The target is Protein yippee-like, from Sporadotrichida.

Target sequence: MGFLHLEYSEGVDAVYVCKNCNTHLTTPYDIVSRTFHGKTGKAYLFSNVMNVQTGPAEDKHLSTGLHQVRDIYCKQCLQVVGWTYDLAYVESEKYKEGKSVIEKFYIKKKYVNTYTTTKDEKNLQSQHNTSQMSISTAGISARSTILRSTT

Starting binder sequence: QRFSFDSAQEYLNFFEARFETLKRNPRLFKKFGKRFEKLLRQSQRLFREFERYLKRGGKSKGEFRKYKKRYEKLSREQKQALRDINREIRKSQ

The two are predicted to dock like this:
Amino acid sequence: MGFLHLEYSEGVDAVYVCKNCNTHLTTPYDIVSRTFHGKTGKAYLFSNVMNVQTGPAEDKHLSTGLHQVRDIYCKQCLQVVGWTYDLAYVESEKYKEGKSVIEKFYIKKKYVNTYTTTKDEKNLQSQHNTSQMSISTAGISARSTILRSTT
Amino acid sequence: QRFSFDSAQEYLNFFEARFETLKRNPRLFKKFGKRFEKLLRQSQRLFREFERYLKRGGKSKGEFRKYKKRYEKLSREQKQALRDINREIRKSQ
């Protein structure tokens, strides 16, 4: 397997960053539900968050039953951004376990371009080996080769 | 909310990490640093005392309740300090 295939993106990827310090916290891709609410207003349930520090467990009696939750804070600054569910004691609520709520008030959407990586470098379709780069893909180990015939 | 050796250690580690983050922000450290440091010292003392109680066998219900009450009070003060910092951050936005 001697080739890495790079994909060009014409648009931008979006991320959610901490409004206070711009640390990347999650993505729109990780949204599980948009119908949550917190103290500041509308919130989203996310399947994955990053760059947060998790506070101590607290048992809380919510309108949907007993839950064990932890506040989550931006790891780079002191901003609280939401909470995560450790346990939902009611069976119908167990889908929340391991997921995190972030309140929209604490984040902003930031658009970033996907980098294009080429070995020679403005090209194209790749078939040949290079000493390169991998794009963050689900653990796929591939090597990029830029096939350009020059003489 | 559940008081135990593990939860007390977890809370101490959490608050220590928050204090390290606070030290990296000069403006907030100037305003909140003394308060956080005092709460951290109180948490460290409580943890050491509770650890010694457990090493002695941990049998006294009266002593356990005393440590639990101190932990709950200290936990509330730490949570309030964190809320006050978040309010300060919001004012500067």

All structures and changes in binding described here are computed predictions, not measurements.

## Trial 1

With L28→W + I85→K in place, the binder is predicted to fall far short of the starting design, which remains the parent. Binder I85, on helix 3, rests against target L78, which L28 on helix 2 only grazes. The variant has no reliable docking arrangement. A charge beside that leucine could be costly, as could tryptophan's bulk, but their effects cannot be separated.

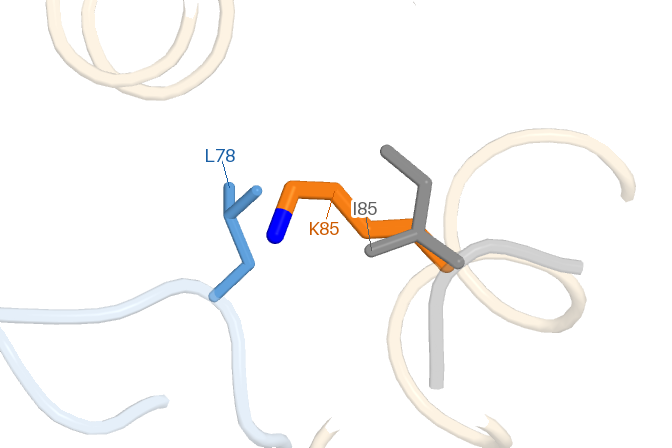
I85→K, laid onto the parent's pose near target L78, with the old side chain gray, the new one orange and target residues blue. Each close-up shows one of several predicted models, with close polar atoms joined by dashes; the discussion ignores those that don't recur across predictions.

## Trial 2

The I85→R variant should bind much less tightly than the parent. This edit alone leaves the model unable to place the binder confidently. As with lysine, the likely problem is a charged side chain where target L78 favors a hydrophobic partner.

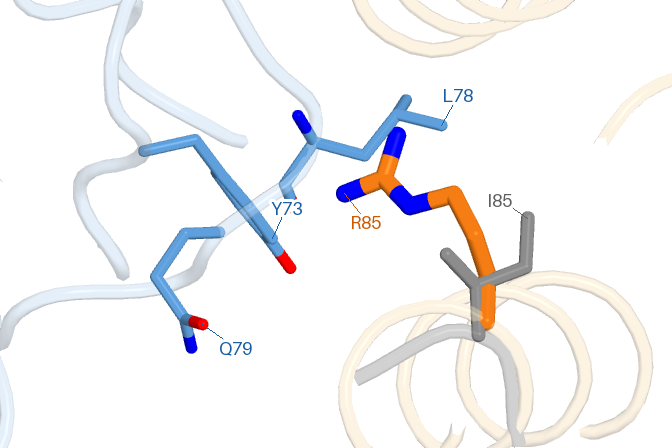
I85→R, laid onto the parent's pose near target Y73, L78 and Q79.

## Trial 3

With Q1→R, the binder likely ranks above the parent, and the edit is carried forward. The N-terminal glutamine only brushes target A57 and E58, whereas arginine lies against A57 and makes a backbone hydrogen bond to D59. This added anchorage seems to outweigh both the nearby positive charge of target R70 and a lost hydrogen bond between binder Q93 and target N20.

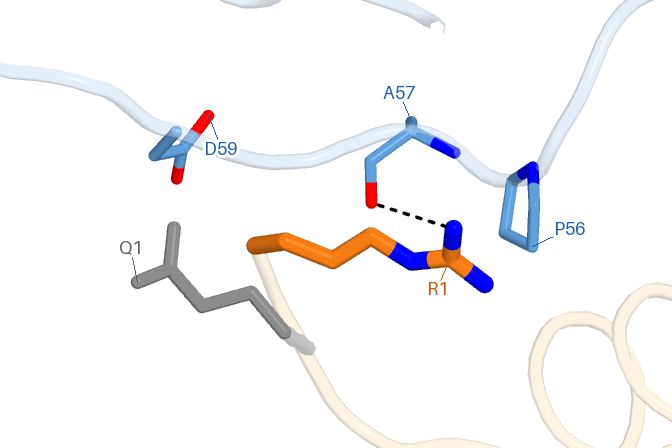
Q1→R beside target P56, A57 and D59, with the old binder laid onto the new pose.

## Trial 4

The model suggests that E10→N + R90→Y leaves affinity far lower than before. On helix 1, E10 touches target P56 and forms a salt bridge with R70, while neutral asparagine holds neither. On helix 3, tyrosine keeps arginine's contact with target F105, reaches Y106 and hydrogen-bonds to Q79. Elsewhere, binder R1 loses its bond to target D59, and binder Y11 leaves P56. The losses cluster around position 10, though neither edit is isolated.

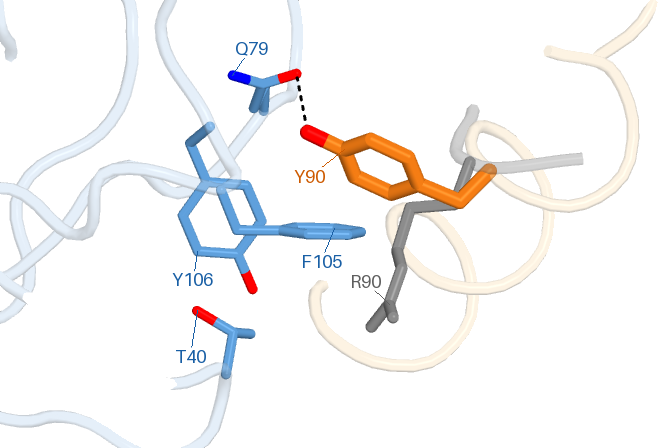
R90→Y with target T40, Q79, F105 and Y106.

## Trial 5

With E10→D in place, the binder is expected to underperform the parent. Aspartate keeps the charge but makes no lasting contact with target P56 or R70, and binder L82 also slips off target Y73. Being one methylene shorter, it probably cannot span the gap that glutamate bridges.

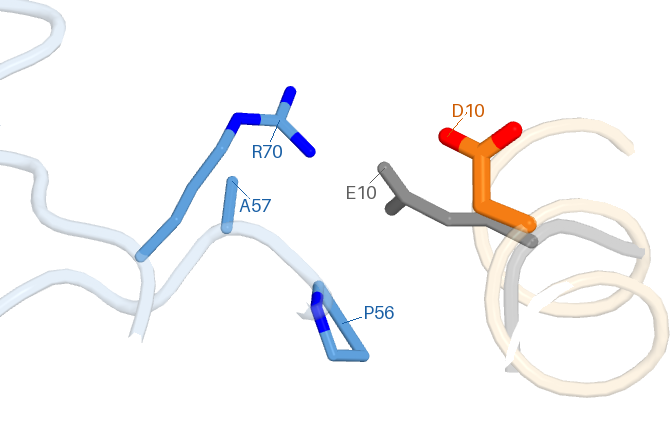
E10→D with target P56, A57 and R70.

## Trial 6

The R52→G + Y71→F variant should bind about as well as the parent, and is not kept. Neither position, on helices 2 and 3 respectively, engages the target steadily before or after. Binder L82 again loses target Y73, so that contact alone probably does not explain the drop in trial 5.

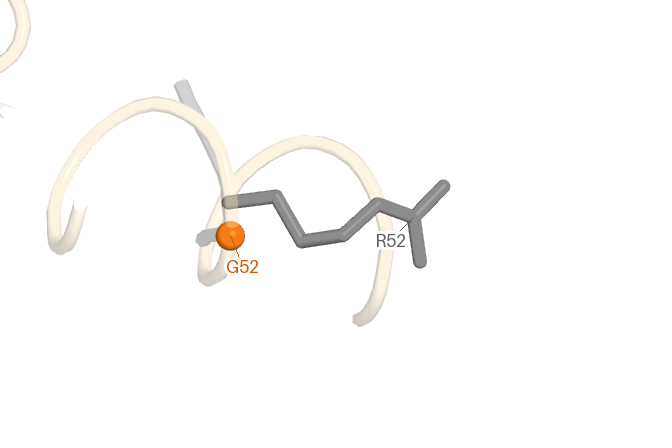
R52→G, with no target residue close enough to be drawn.

## Trial 7

With N86→W, the binder likely ranks far below the parent. N86, on helix 3, sits against target V80 and hydrogen-bonds to its backbone. Tryptophan yields no trustworthy complex, plausibly because its large ring neither fits there nor reproduces the small amide's bond.

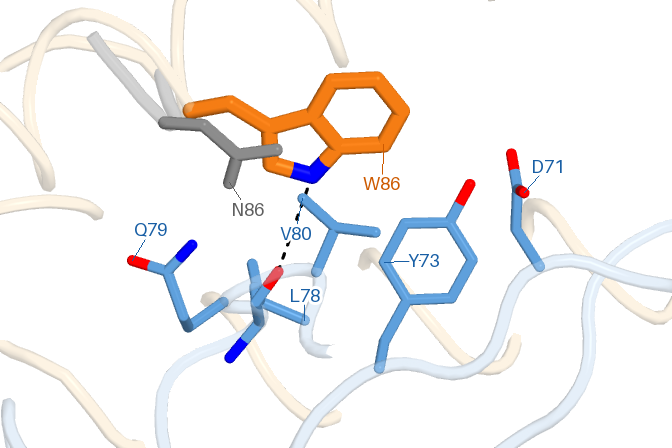
N86→W with target D71, Y73, L78, Q79 and V80.

## Trial 8

The model suggests that A17→S leaves affinity roughly where it was, so the parent stands. On helix 1, alanine's faint contact with target Q53 becomes a hydrogen bond from serine, while binder R18 stops leaning on target Y73. The changes may cancel, or the new bond may be worth little more than the bonds to water it replaces.

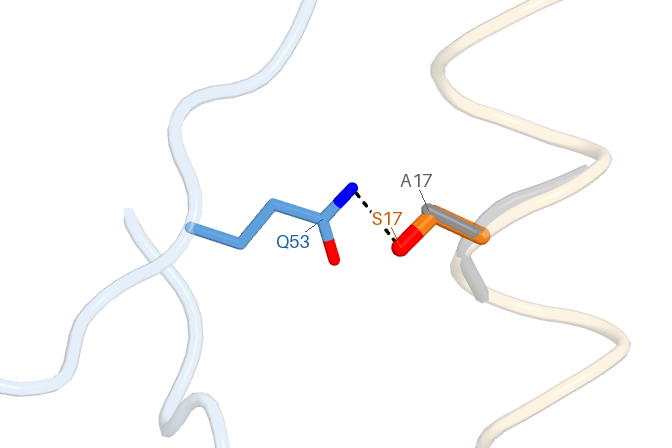
A17→S beside target Q53.

## Trial 9

With Y11→R + F14→Y in place, the binder is predicted to do far worse than the parent. On helix 1, Y11 touches target P56, and F14 nestles against Q53, T54, G55, P56 and Y73. The variant cannot be docked with confidence. An added hydroxyl may crowd that snug site, or arginine may be repelled by target R70; either edit could be responsible.

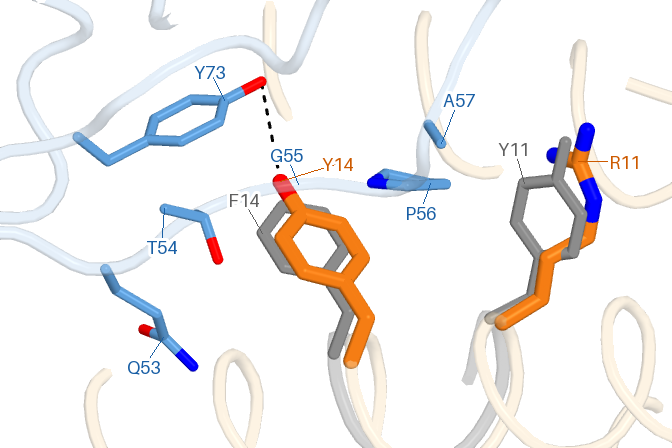
Y11→R + F14→Y with target Q53 through A57 and Y73.

## Trial 10

The F14→R + L28→V variant should bind far more weakly than the parent, and its placement is again uncertain. Binder L28 has only a marginal contact with target L78, whereas F14 covers a broad patch from Q53 to P56 and Y73. Putting a charge there is the likelier cause, although the valine is not tested alone.

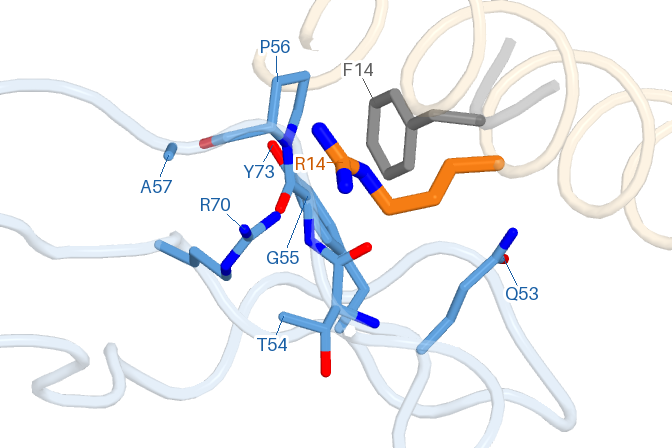
F14→R, laid onto the parent's pose near target Q53 through A57, R70 and Y73.

## Trial 11

With E10→L + Y11→K, the binder likely ranks well below the parent, by a wide margin. Both original residues touch target P56, and the variant finds no dependable binding mode. Leucine cannot form the salt bridge to target R70, and lysine adds positive charge in the same region, so the two may compound each other.

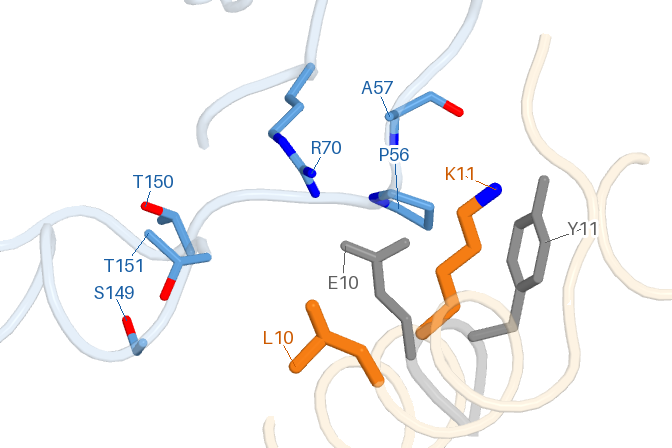
E10→L + Y11→K, laid onto the parent's pose near target P56, A57 and R70.

## Trial 12

The model suggests that F14→L leaves affinity lower than before. Leucine only skims target T54 and R70, and the binder shifts. Its R18 trades a hydrogen bond to target Q53 for one to the T54 backbone, its T21 gains bonds to Q53 and the K75 backbone, and its R1 lets go of A57 and D59. Hydrophobicity alone seems insufficient here: the flat ring probably sets how helix 1 is seated.

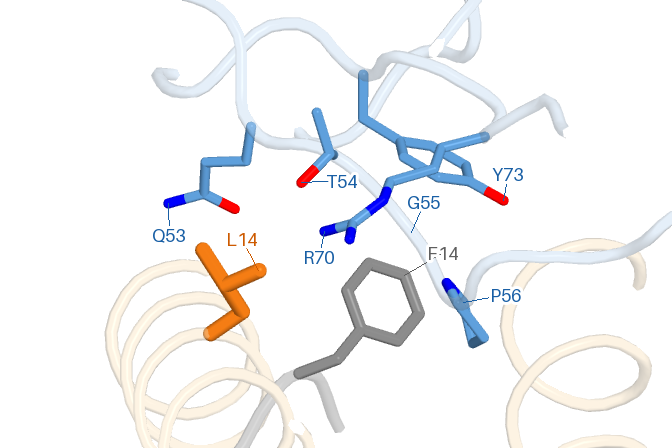
F14→L with target Q53 through P56, R70 and Y73.

## Trial 13

With I89→V + R90→K in place, the binder is expected to trail the parent badly. On helix 3, valine keeps isoleucine's contacts with target N20 and Q79 but misses L78, while lysine touches F105 as arginine does. Binder R18 and T21 also lose their hold on target C77. Looser packing around C77 and L78 may explain the drop, though the edits are not separated.

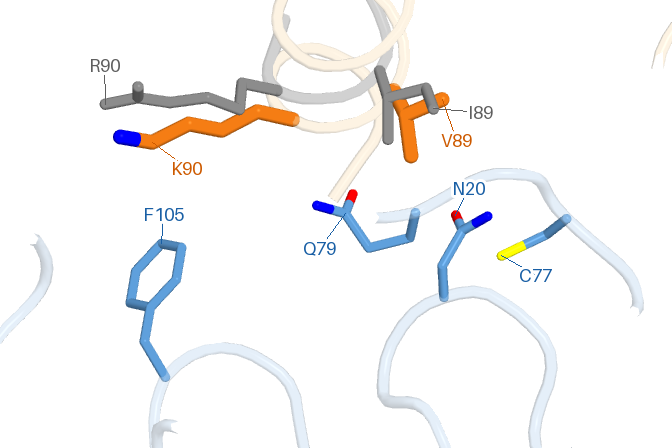
I89→V + R90→K near target N20, C77, Q79 and F105, with the old binder laid onto the new pose.

## Trial 14

The Y11→T + R90→V variant should bind more tightly than the parent, and both edits are carried forward. Threonine keeps the contact with target P56, valine keeps that with F105, and binder Q93 gains a hydrogen bond to target Q79. Compact side chains appear sufficient at both positions, but the contacts do not reveal which edit helps.

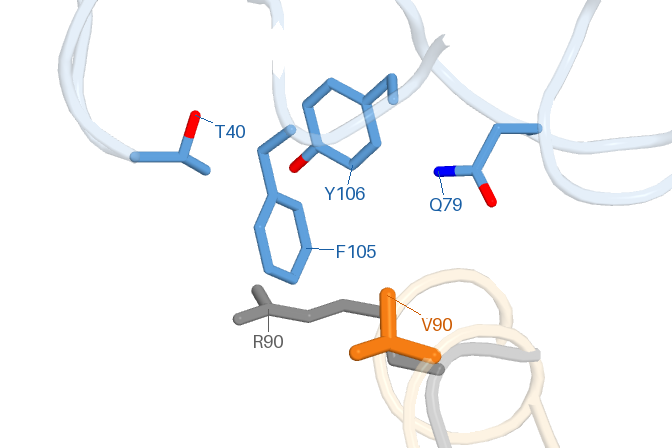
R90→V with target T40, Q79, F105 and Y106.

## Trial 15

With T21→V + N25→Q, the binder likely ranks above the parent, and both edits are kept. On helix 1, valine retains threonine's contacts with target C77 and L78, offering a methyl in place of a hydroxyl, which may better suit that nonpolar patch. In the following loop, glutamine just reaches target Q76, C77 and L78, where asparagine has no stable contact. Either could account for the gain.

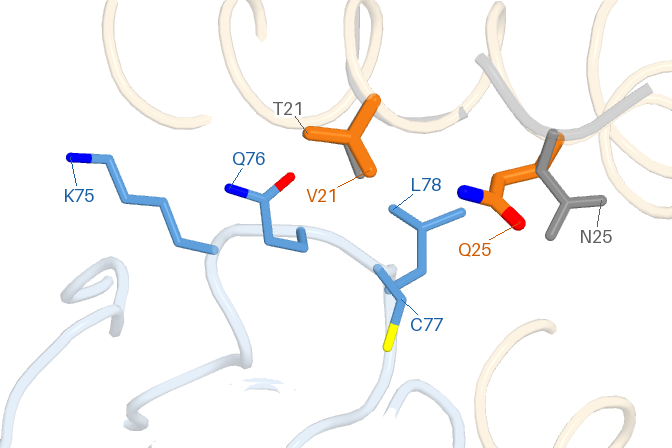
T21→V + N25→Q with target K75 through L78.

## The resulting design

The best design carries Q1→R + Y11→T + T21→V + N25→Q + R90→V. It has a confidently modelled interface and is predicted to bind far better than the starting design.

Final binder sequence: RRFSFDSAQETLNFFEARFEVLKRQPRLFKKFGKRFEKLLRQSQRLFREFERYLKRGGKSKGEFRKYKKRYEKLSREQKQALRDINREIVKSQ

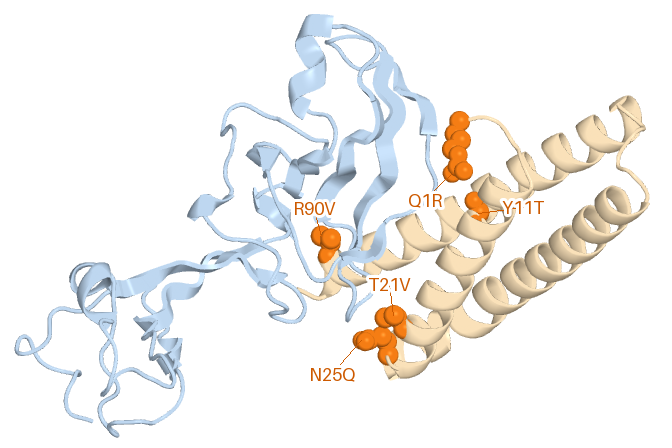
The whole final complex, with the target pale blue, the binder pale orange and side chains that differ from the start as orange spheres.

## What the target wants

The predictions favor a binder whose helices 1 and 3 enclose target L78 with nonpolar side chains, here V21, L22, I85 and I89. They also favor phenylalanine at binder position 14, spread over target Q53 through P56 and Y73.

Polar contacts appear to depend on reach and size: glutamate at position 10 for target R70, asparagine at 86 for the V80 backbone, and arginine at 1 for A57 and D59. Compact residues serve at 11 and 90, against target P56 and F105. Binder R18 hydrogen-bonds to target Q53 and the C74 and C77 backbone, and binder K79 pairs with target E58 and D71, though neither position is tested.

The predictions argue against positive charge at binder position 85, shortening the acid at 10, a bulky ring at 86 and replacing F14. On evidence from paired edits only, they also discourage removing the acid at 10, placing a basic residue at 11 and trimming I89.